Antibody Variants Against a Molybdopterin Synthase Sulfur Carrier Subunit

The target, molybdopterin synthase sulfur carrier subunit from Bacteroidota: MEINLLAFGQITEITGKSAWKMVEIKDSNELIKNLEEQFPALVKMKYSIAVNKKVIQENTIINERDTIALLPPFSGG

The starting Fv and first parent, numbered sequentially along each chain: VH: EVQLQQSGPELVKPGASVKMSCKASGYYFTSRFMHWVKQKPGQGLEWIGYIDPKSGETKYNEKFKGKATLTSDKSSSTAYMELSSLTSEDSAVYYCARLVRDGYWGQGTLVTVSA VL: DIVMTQSPATLSVTPGDRVSLSCRASQSIREMLHWYRQKSHESPRLLIKYADTLESGIPSRFSGSGSGSDFTLSINSVEPEDVGVYYCQNLYYVLLTFGSGTKLEIK

A model of the two together, with the target as the first chain:
């Protein structure tokens, strides 16, 4: 099972890339844990996660070929 | 209680290989990366790399590419490191560790390379 | 690669002294730094997380400060059990690096 990752704004400084793939991730809780293990600086950063362009508020199932966006805090209203 | 139990000391000859283990308990093995660290006698800590037990993905310090190979077995909650083509420079204590959010270390495996 | 420089290499003190150990990163790592103490023949023990957060079970005489590239571990009143080597660890990038260590000893 493979999914697509996109990083935006200051998050790309931490990841060193704006797009990549991940495997074996079943839900957003696993995604966050894996990302923070891979990119430790995310532990202390505020960011939002969108699954297929929808920002999530709770643990969300992730399916094959889903697109995941890592979004910095929105500064406008 | 998180525990990392490493395999016992190894006395090996130059040119040989050695494979050591790190058995994890007290947490879900696949939820965290396992890191490995080298410490030569009387010297500092040197990061070797990590393995993601879920995917099998590894990352190595460039210095250790070709020297160290990291693997894991989900069913036994055990991470492994194999060191190849041993020389006296490989004589050290090797730690497995859970890092980043916390700092849980195994007790270390002493490897002594002696002719 | 980020180089972590610790100073001094050795610090000899008297019990009760207030001491400070320095760790400098070659470029900014924000607050992504841990401090460890390693006693003789033991594994490293985590003392301070993310520059300034005391790990559970660590005495309150230990504290950490700094951000960016300059970090300090302080021991308010050194006790004999504090003998050991202190390491800082960079966690900002995928490649985790350790400082060279500061050996703390009692005169």
């Amino acid at each position: 099972m493979e999914i697509n990752l996109l990083a935006f704004g200051q998050i790309t400084e931490i990841t060193g890339k704006s797009a990549w793939k991940m495997v074996e991730i079943k839900d957003s809780n696993e995604l966050i844990k894996n990302l923070e293990e891979q990119f430790p600086a995310l532990v202390k950063m505020k960011y939002s996660i969108a699954v297929n362009k929808k920002v999530i508020q709770e643990n969300t199932i992730i399916n094959e070929r889903d697109t995941i966006a890592l979004l910095p805090p929105f500064s406008g209203g | 209680e998180v525990q990392l139990q490493q395999s016992g000391p190894e006395l090996v000859k130059p040119g040989a290989s050695v494979k050591m283990s790190c058995k994890a308990s007290g947490y879900y093995f696949t939820s965290r990366f396992m890191h490995w660290v080298k410490q030569k006698p009387g010297q500092g800590l040197e990061w070797i790399g990590y393995i993601d037990p879920k995917s099998g993905e590894t990352k190595y310090n460039e210095k250790f590419k070709g020297k160290a190979t990291l693997t894991s077995d989900k069913s036994s909650s055990t991470a492994y490191m194999e060191l190849s083509s041993l020389t006296s420079e490989d004589s050290a204590v090797y730690y497995c560790a859970r890092l980043v959010r916390d700092g849980y270390w195994g007790q270390g495996t002493l490897v002594t390379v002696s002719a | 690669d980020i180089v972590m420089t610790q100073s001094p290499a050795t610090l000899s003190v008297t019990p009760g002294d207030r001491v400070s150990l320095s760790c400098r990163a070659s470029q900014s790592i924000r607050e992504m730094l841990h401090w460890y103490r390693q006693k003789s023949h033991e594994s490293p023990r985590l003392l301070i997380k993310y520059a300034d957060t005391l790990e559970s079970g660590i005495p309150s005489r230990f504290s950490g400060s700094g951000s960016g590239s300059d970090f300090t571990l302080s021991i308010n009143s050194v006790e004999p059990e504090d003998v050991g080597v202190y390491y800082c660890q960079n966690l900002y990038y995928v490649l985790l690096t350790f400082g060279s260590g500061t050996k703390l000893e009692i005169k």

All structures here are models, so every effect on binding is a prediction, not a measurement.

1. VH Phe33, in CDR-H1, packs against the target's helical Asn34, Glu37 and Gln38 and makes a backbone hydrogen bond to Glu37. What does VH Phe33→Arg do? Result: The modelled interface deteriorates sharply, leaving no reliable pose. Although arginine might seem to suit a nearby glutamate, a flexible, charged chain probably cannot replace the ring's flat packing surface.

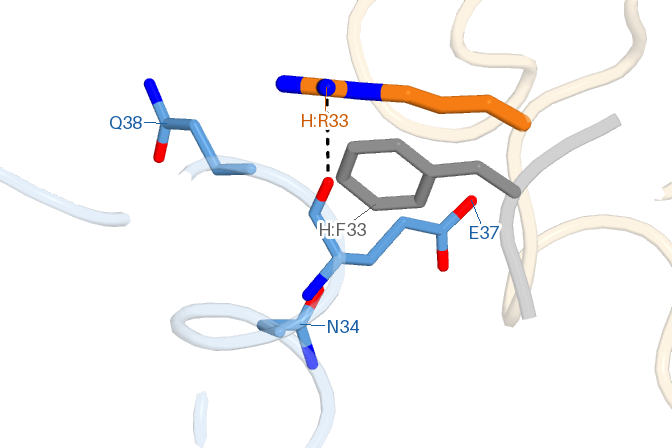
VH Phe33→Arg beside target Asn34, Glu37 and Gln38, with the old side chain gray, the new one orange and target residues blue. Dashes in these pictures mark polar contacts in a single prediction; the text follows the consensus of the predictions, so the two can differ.

2. VH Glu57 (CDR-H2) grazes target Gln38, and VH Arg101 (CDR-H3) forms a salt bridge with target Glu36. What follows from VH Phe33→Val, Glu57→Asp and Arg101→Ile? Result: The modelled interface deteriorates severely, and the Fv cannot be placed with confidence. Losing the ring or the positive charge could each be responsible.

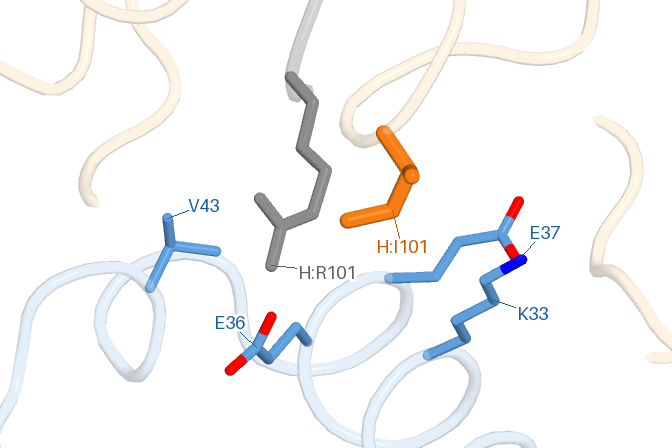
VH Arg101→Ile with target Lys33, Glu36, Glu37 and Val43.

3. VH Ser55 (CDR-H2) brushes target Val23, and VH Leu99 (CDR-H3) brushes target Glu37. How do VH Phe33→Ile, Ser55→Asn and Leu99→Ile fare together? Result: No dependable pose emerges, and the modelled interface deteriorates greatly. Because the other two positions contribute little contact, suspicion falls on position 33, where hydrophobicity alone may not be enough.

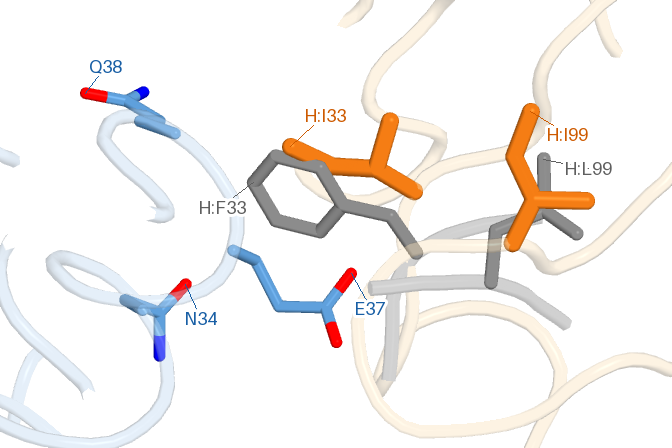
VH Phe33→Ile and Leu99→Ile with target Asn34, Glu37 and Gln38.

4. VH Ser31 (CDR-H1) has no stable contact, while VH Lys54 (CDR-H2) lies against target Glu24 and pairs with Glu30. What happens with VH Ser31→Ala, Phe33→Leu and Lys54→Asp? Result: The modelled interface deteriorates sharply, with no trustworthy pose. Aspartate could be repelled by the two glutamates, but the ring is also gone, so the causes cannot be separated.

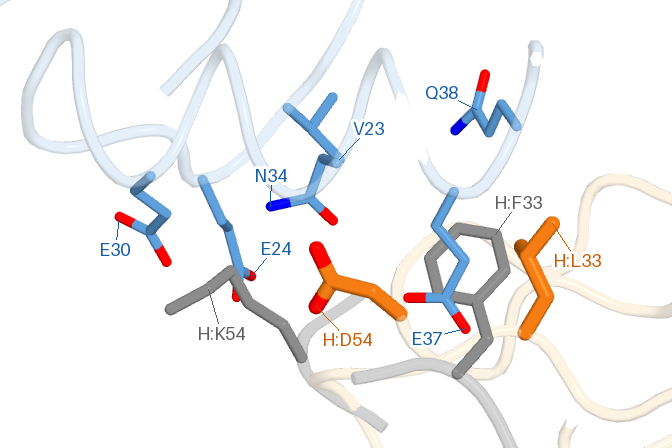
VH Phe33→Leu and Lys54→Asp with target Val23, Glu24, Glu30, Asn34, Glu37 and Gln38.

5. VH Lys54 and Arg101 each hold a salt bridge, whereas VL Tyr93 (CDR-L3) makes no lasting contact. What is the effect of VH Lys54→Gln, VH Arg101→Gly and VL Tyr93→His? Result: The modelled interface deteriorates. Gln54 packs on target Glu24 and hydrogen-bonds to its backbone, Gly101 loses contact, and His93 only skims the target. VH Val100 gains packing on target Glu37, but losing both salt bridges probably outweighs these gains.

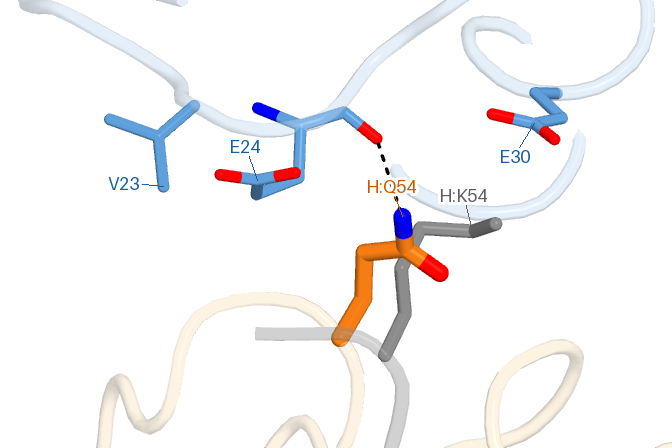
VH Lys54→Gln with target Val23, Glu24 and Glu30.

6. The parent's VL Tyr93 has no steady partner on the target. Does VL Tyr93→Ile alone matter? Result: The modelled interface improves, and this variant becomes the parent. Ile93 has no steady partner either, so contacts do not explain the gain. An effect on the shape of CDR-L3 is possible.

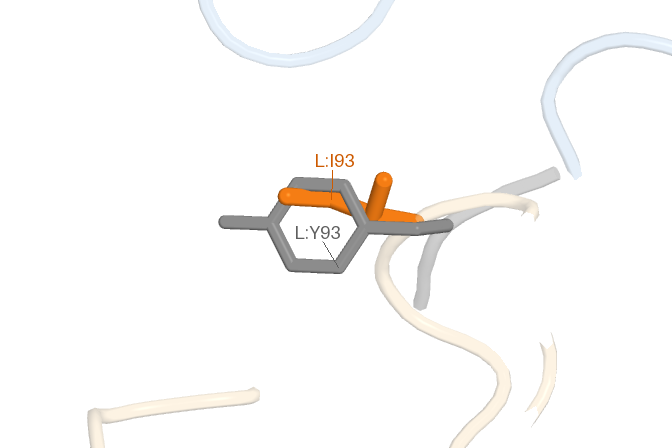
VL Tyr93→Ile, with no target residue close enough to be drawn.

7. VL Glu31 (CDR-L1) rests against target Lys44, and VL Leu91 (CDR-L3) lightly touches target Pro40 and Ala41. What comes of VH Phe33→Trp with VL Glu31→Arg and Leu91→Met? Result: The modelled interface deteriorates drastically, and the pose becomes uncertain. Tryptophan may be too large for the phenylalanine's place, or VL Arg31 may repel Lys44.

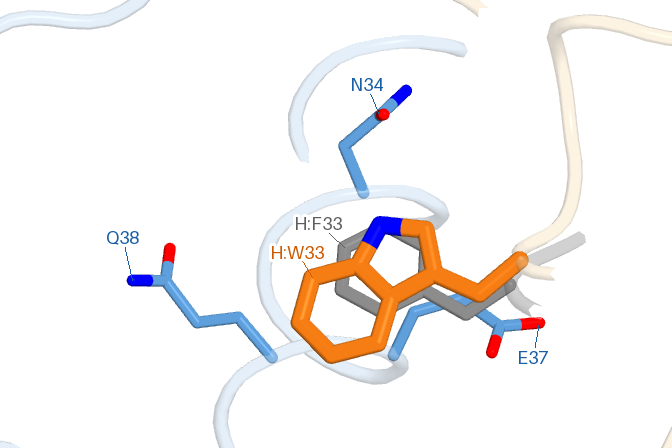
VH Phe33→Trp with target Asn34, Glu37 and Gln38.

8. VH Asp52 (CDR-H2) hydrogen-bonds to target Asn34, VL Leu91 grazes target Pro40 and Ala41, and VL Leu95 (CDR-L3) has no stable contact. How does the parent respond to VH Asp52→Asn with VL Leu91→Met and Leu95→Pro? Result: The modelled interface improves, and all three mutations are carried forward. Asn52 loses the hydrogen bond, Met91 still only grazes, and Pro95 stays out of contact. VL Met32 stops packing on target Pro40, but VL Arg30 and the backbone of VL Tyr92 gain hydrogen bonds to the backbone of target Ala41. A subtle reseating of the VL loops may explain the gain, though no single mutation can be credited.

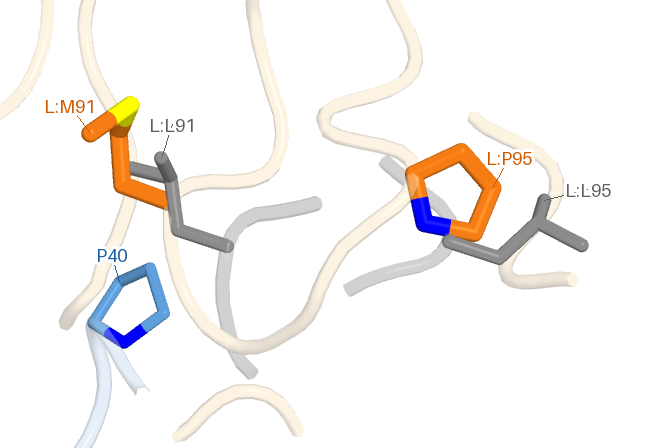
VL Leu91→Met and Leu95→Pro with target Pro40.

9. VH Arg101 now touches target Val43 as well as pairing with Glu36. VL Tyr50 (CDR-L2) covers target Val43 and Lys44, and VL Ile93 has no steady contact. What do VH Arg101→Lys, VL Tyr50→Lys and VL Ile93→Leu do? Result: There is a large deterioration in the modelled interface. Lys101 keeps the salt bridge and Leu93 reaches target Ile14, but neither new lysine packs on Val43. VL Met32 trades target Ala41 for Val43, and VL Arg30 loses its hydrogen bond. Replacing an aromatic ring with a positive charge beside Lys44 is a plausible cause.

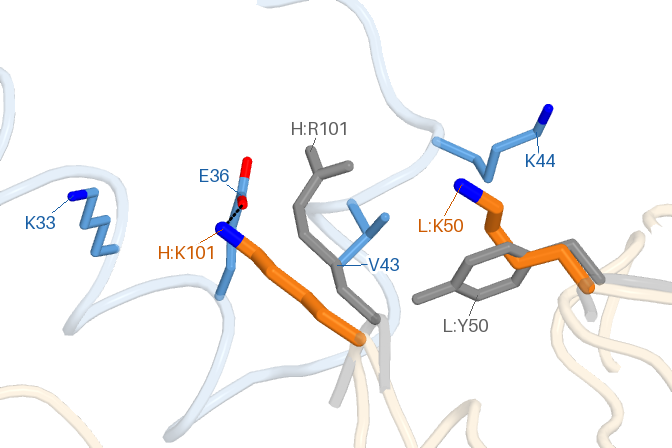
VH Arg101→Lys and VL Tyr50→Lys with target Lys33, Glu36, Val43 and Lys44.

10. VH Ser55 skims target Val23, in a strand, and Glu24, in a loop. Neither VL Leu33 (CDR-L1) nor VL Thr53 (CDR-L2) has a lasting contact. What follows from VH Ser55→Thr with VL Leu33→Val and Thr53→Glu? Result: The modelled interface improves, making this the new parent. Thr55 packs on Val23 and Glu24, Glu53 forms a salt bridge with target Lys44, and Val33 remains out of contact. VH Val100 gains packing on target Glu36, while VH Arg32 loses its salt bridge to target Glu37. Threonine's extra methyl group and the new charge pair may both help.

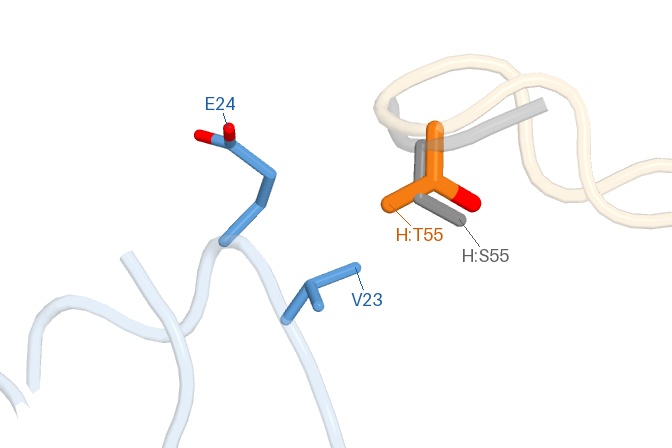
VH Ser55→Thr with target Val23 and Glu24.

11. VH Ser31 and Arg32, in CDR-H1, graze target Lys33 and Glu37 respectively. VH Lys54 packs on target Glu24, hydrogen-bonds to its backbone and pairs with Glu30. How do VH Ser31→Asn, Arg32→Thr and Lys54→Arg fare? Result: The modelled interface deteriorates. Asn31 brushes Glu37, Thr32 packs on it, and VH Lys74 gains a salt bridge to Glu24. Arg54 keeps the packing but neither polar bond, and VH Thr55 slips off Glu24. This site may need lysine's geometry as well as its charge.

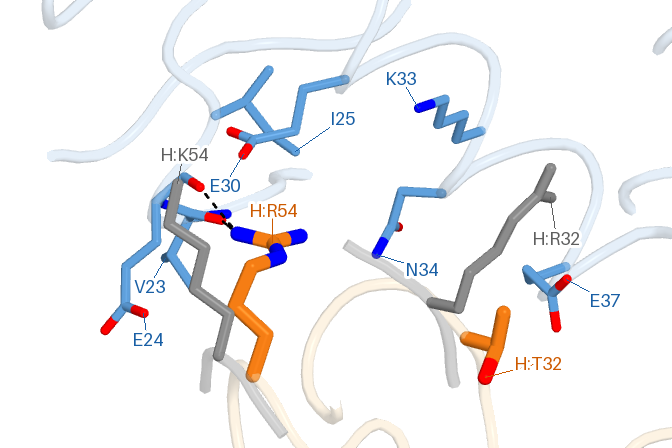
VH Lys54→Arg and Arg32→Thr with target Val23, Glu24, Ile25, Glu30, Lys33, Asn34 and Glu37.

12. VH Tyr28 (CDR-H1) has no stable contact, and VL Val94 and Leu96 (CDR-L3) just reach target Pro40. What is the effect of VH Tyr28→Thr with VL Val94→Ala and Leu96→Phe? Result: The modelled interface is essentially unchanged, and the parent stays. Phe96 packs on Pro40, while Thr28 and Ala94 have no steady contacts. VH Arg32 regains its salt bridge, but VL Arg30 loses its hydrogen bond and VH Lys54 and Val100 lose some packing. Gains and losses appear to cancel.

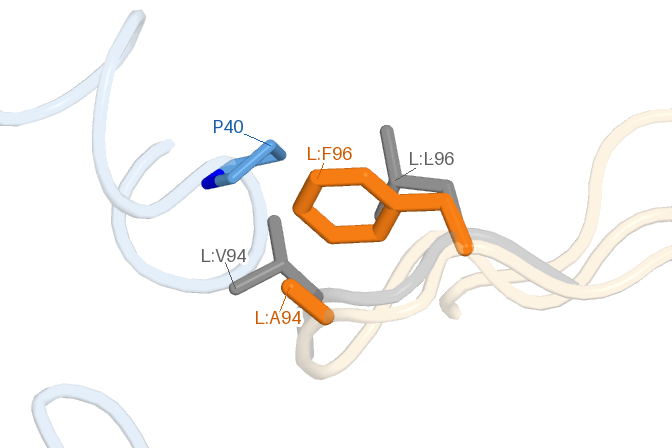
VL Leu96→Phe and Val94→Ala with target Pro40, the old binder laid onto the new pose.

13. VL Met32 (CDR-L1) lies against target Ala41 and Lys44. What does VL Met32→Glu do alone? Result: The modelled interface deteriorates. Glu32 touches Lys44 without forming a salt bridge and leaves Ala41, and VL Arg30 loses its bond to the Ala41 backbone. A nonpolar side chain apparently suits this spot better than a carboxylate, despite the nearby lysine.

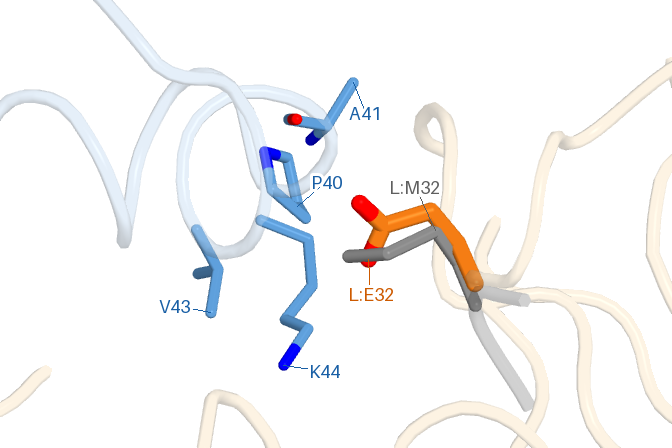
VL Met32→Glu with target Pro40, Ala41, Val43 and Lys44.

14. VH Phe33 spans target Asn34, Glu37 and Gln38, VH Arg101 engages target Glu36 and Val43, and VL Arg30 (CDR-L1) bonds to the target's Ala41 backbone. What comes of VH Phe33→His, VH Arg101→Tyr and VL Arg30→Phe? Result: The modelled interface deteriorates, although a pose survives. His33 keeps only the Glu37 contacts, Tyr101 replaces the salt bridge with a hydrogen bond while packing on Glu36 and Val43, and Phe30 loses contact. VH Arg32 pairs with Glu37 again, evidently too little to compensate. Histidine's small, flat ring may partly stand in for phenylalanine.

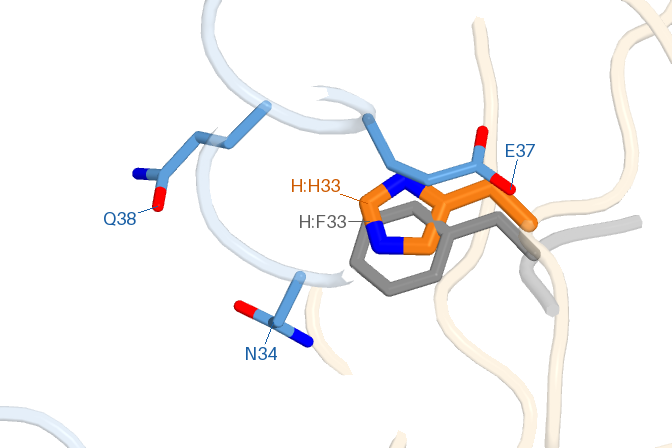
VH Phe33→His with target Asn34, Glu37 and Gln38.

15. VL Tyr92 (CDR-L3) packs on target Ala41 and shares a backbone-to-backbone hydrogen bond with it. What happens with VL Tyr92→Val? Result: The modelled interface holds about level, and the parent is retained. Val92 preserves both contacts, suggesting that the main chain matters more here than the ring.

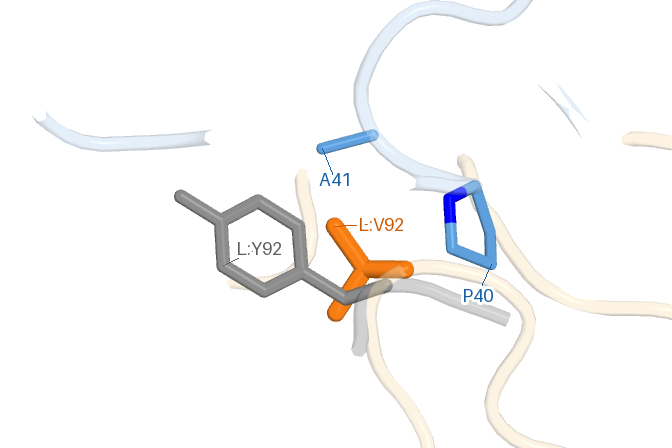
VL Tyr92→Val with target Pro40 and Ala41.

The best design is variant 10, whose modelled interface is confidently placed and greatly improved over the start. It carries VH Asp52→Asn and Ser55→Thr, with VL Leu33→Val, Thr53→Glu, Leu91→Met, Tyr93→Ile and Leu95→Pro.

Its sequence: VH: EVQLQQSGPELVKPGASVKMSCKASGYYFTSRFMHWVKQKPGQGLEWIGYINPKTGETKYNEKFKGKATLTSDKSSSTAYMELSSLTSEDSAVYYCARLVRDGYWGQGTLVTVSA VL: DIVMTQSPATLSVTPGDRVSLSCRASQSIREMVHWYRQKSHESPRLLIKYADELESGIPSRFSGSGSGSDFTLSINSVEPEDVGVYYCQNMYIVPLTFGSGTKLEIK

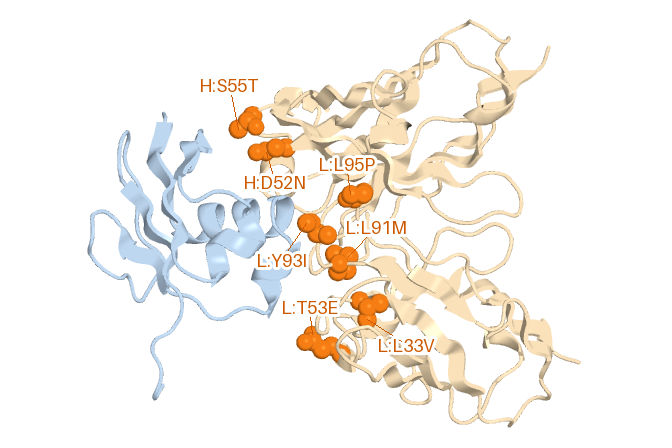
The whole final complex, with the target pale blue, the binder pale orange and side chains that differ from the start as orange spheres.

On VH, the predictions favor Phe33 against target Asn34, Glu37 and Gln38, with His35 also hydrogen-bonding to Glu37 and Val100 packing on Glu36 and Glu37. They favor Lys54 facing target Glu24 and Glu30, Arg101 reaching target Glu36 and Val43, and a compact Thr55 against target Val23 and Glu24. Every variant that replaces Phe33, Lys54 or Arg101 fares worse, though only Phe33→Arg is tested alone.

On VL, they favor nonpolar Met32 and aromatic Tyr50 over the target's Ala41, Val43 and Lys44, with Glu31 and Glu53 beside the lysine. Arg30 and the main chain at position 92, whether tyrosine or valine, hold the Ala41 backbone. Isoleucine is preferred to tyrosine at 93, despite making no steady contact. The predictions argue against putting positive charge near target Lys44, and against trading the packing of VH Phe33 or VL Met32 for a charge merely because an opposite one lies nearby.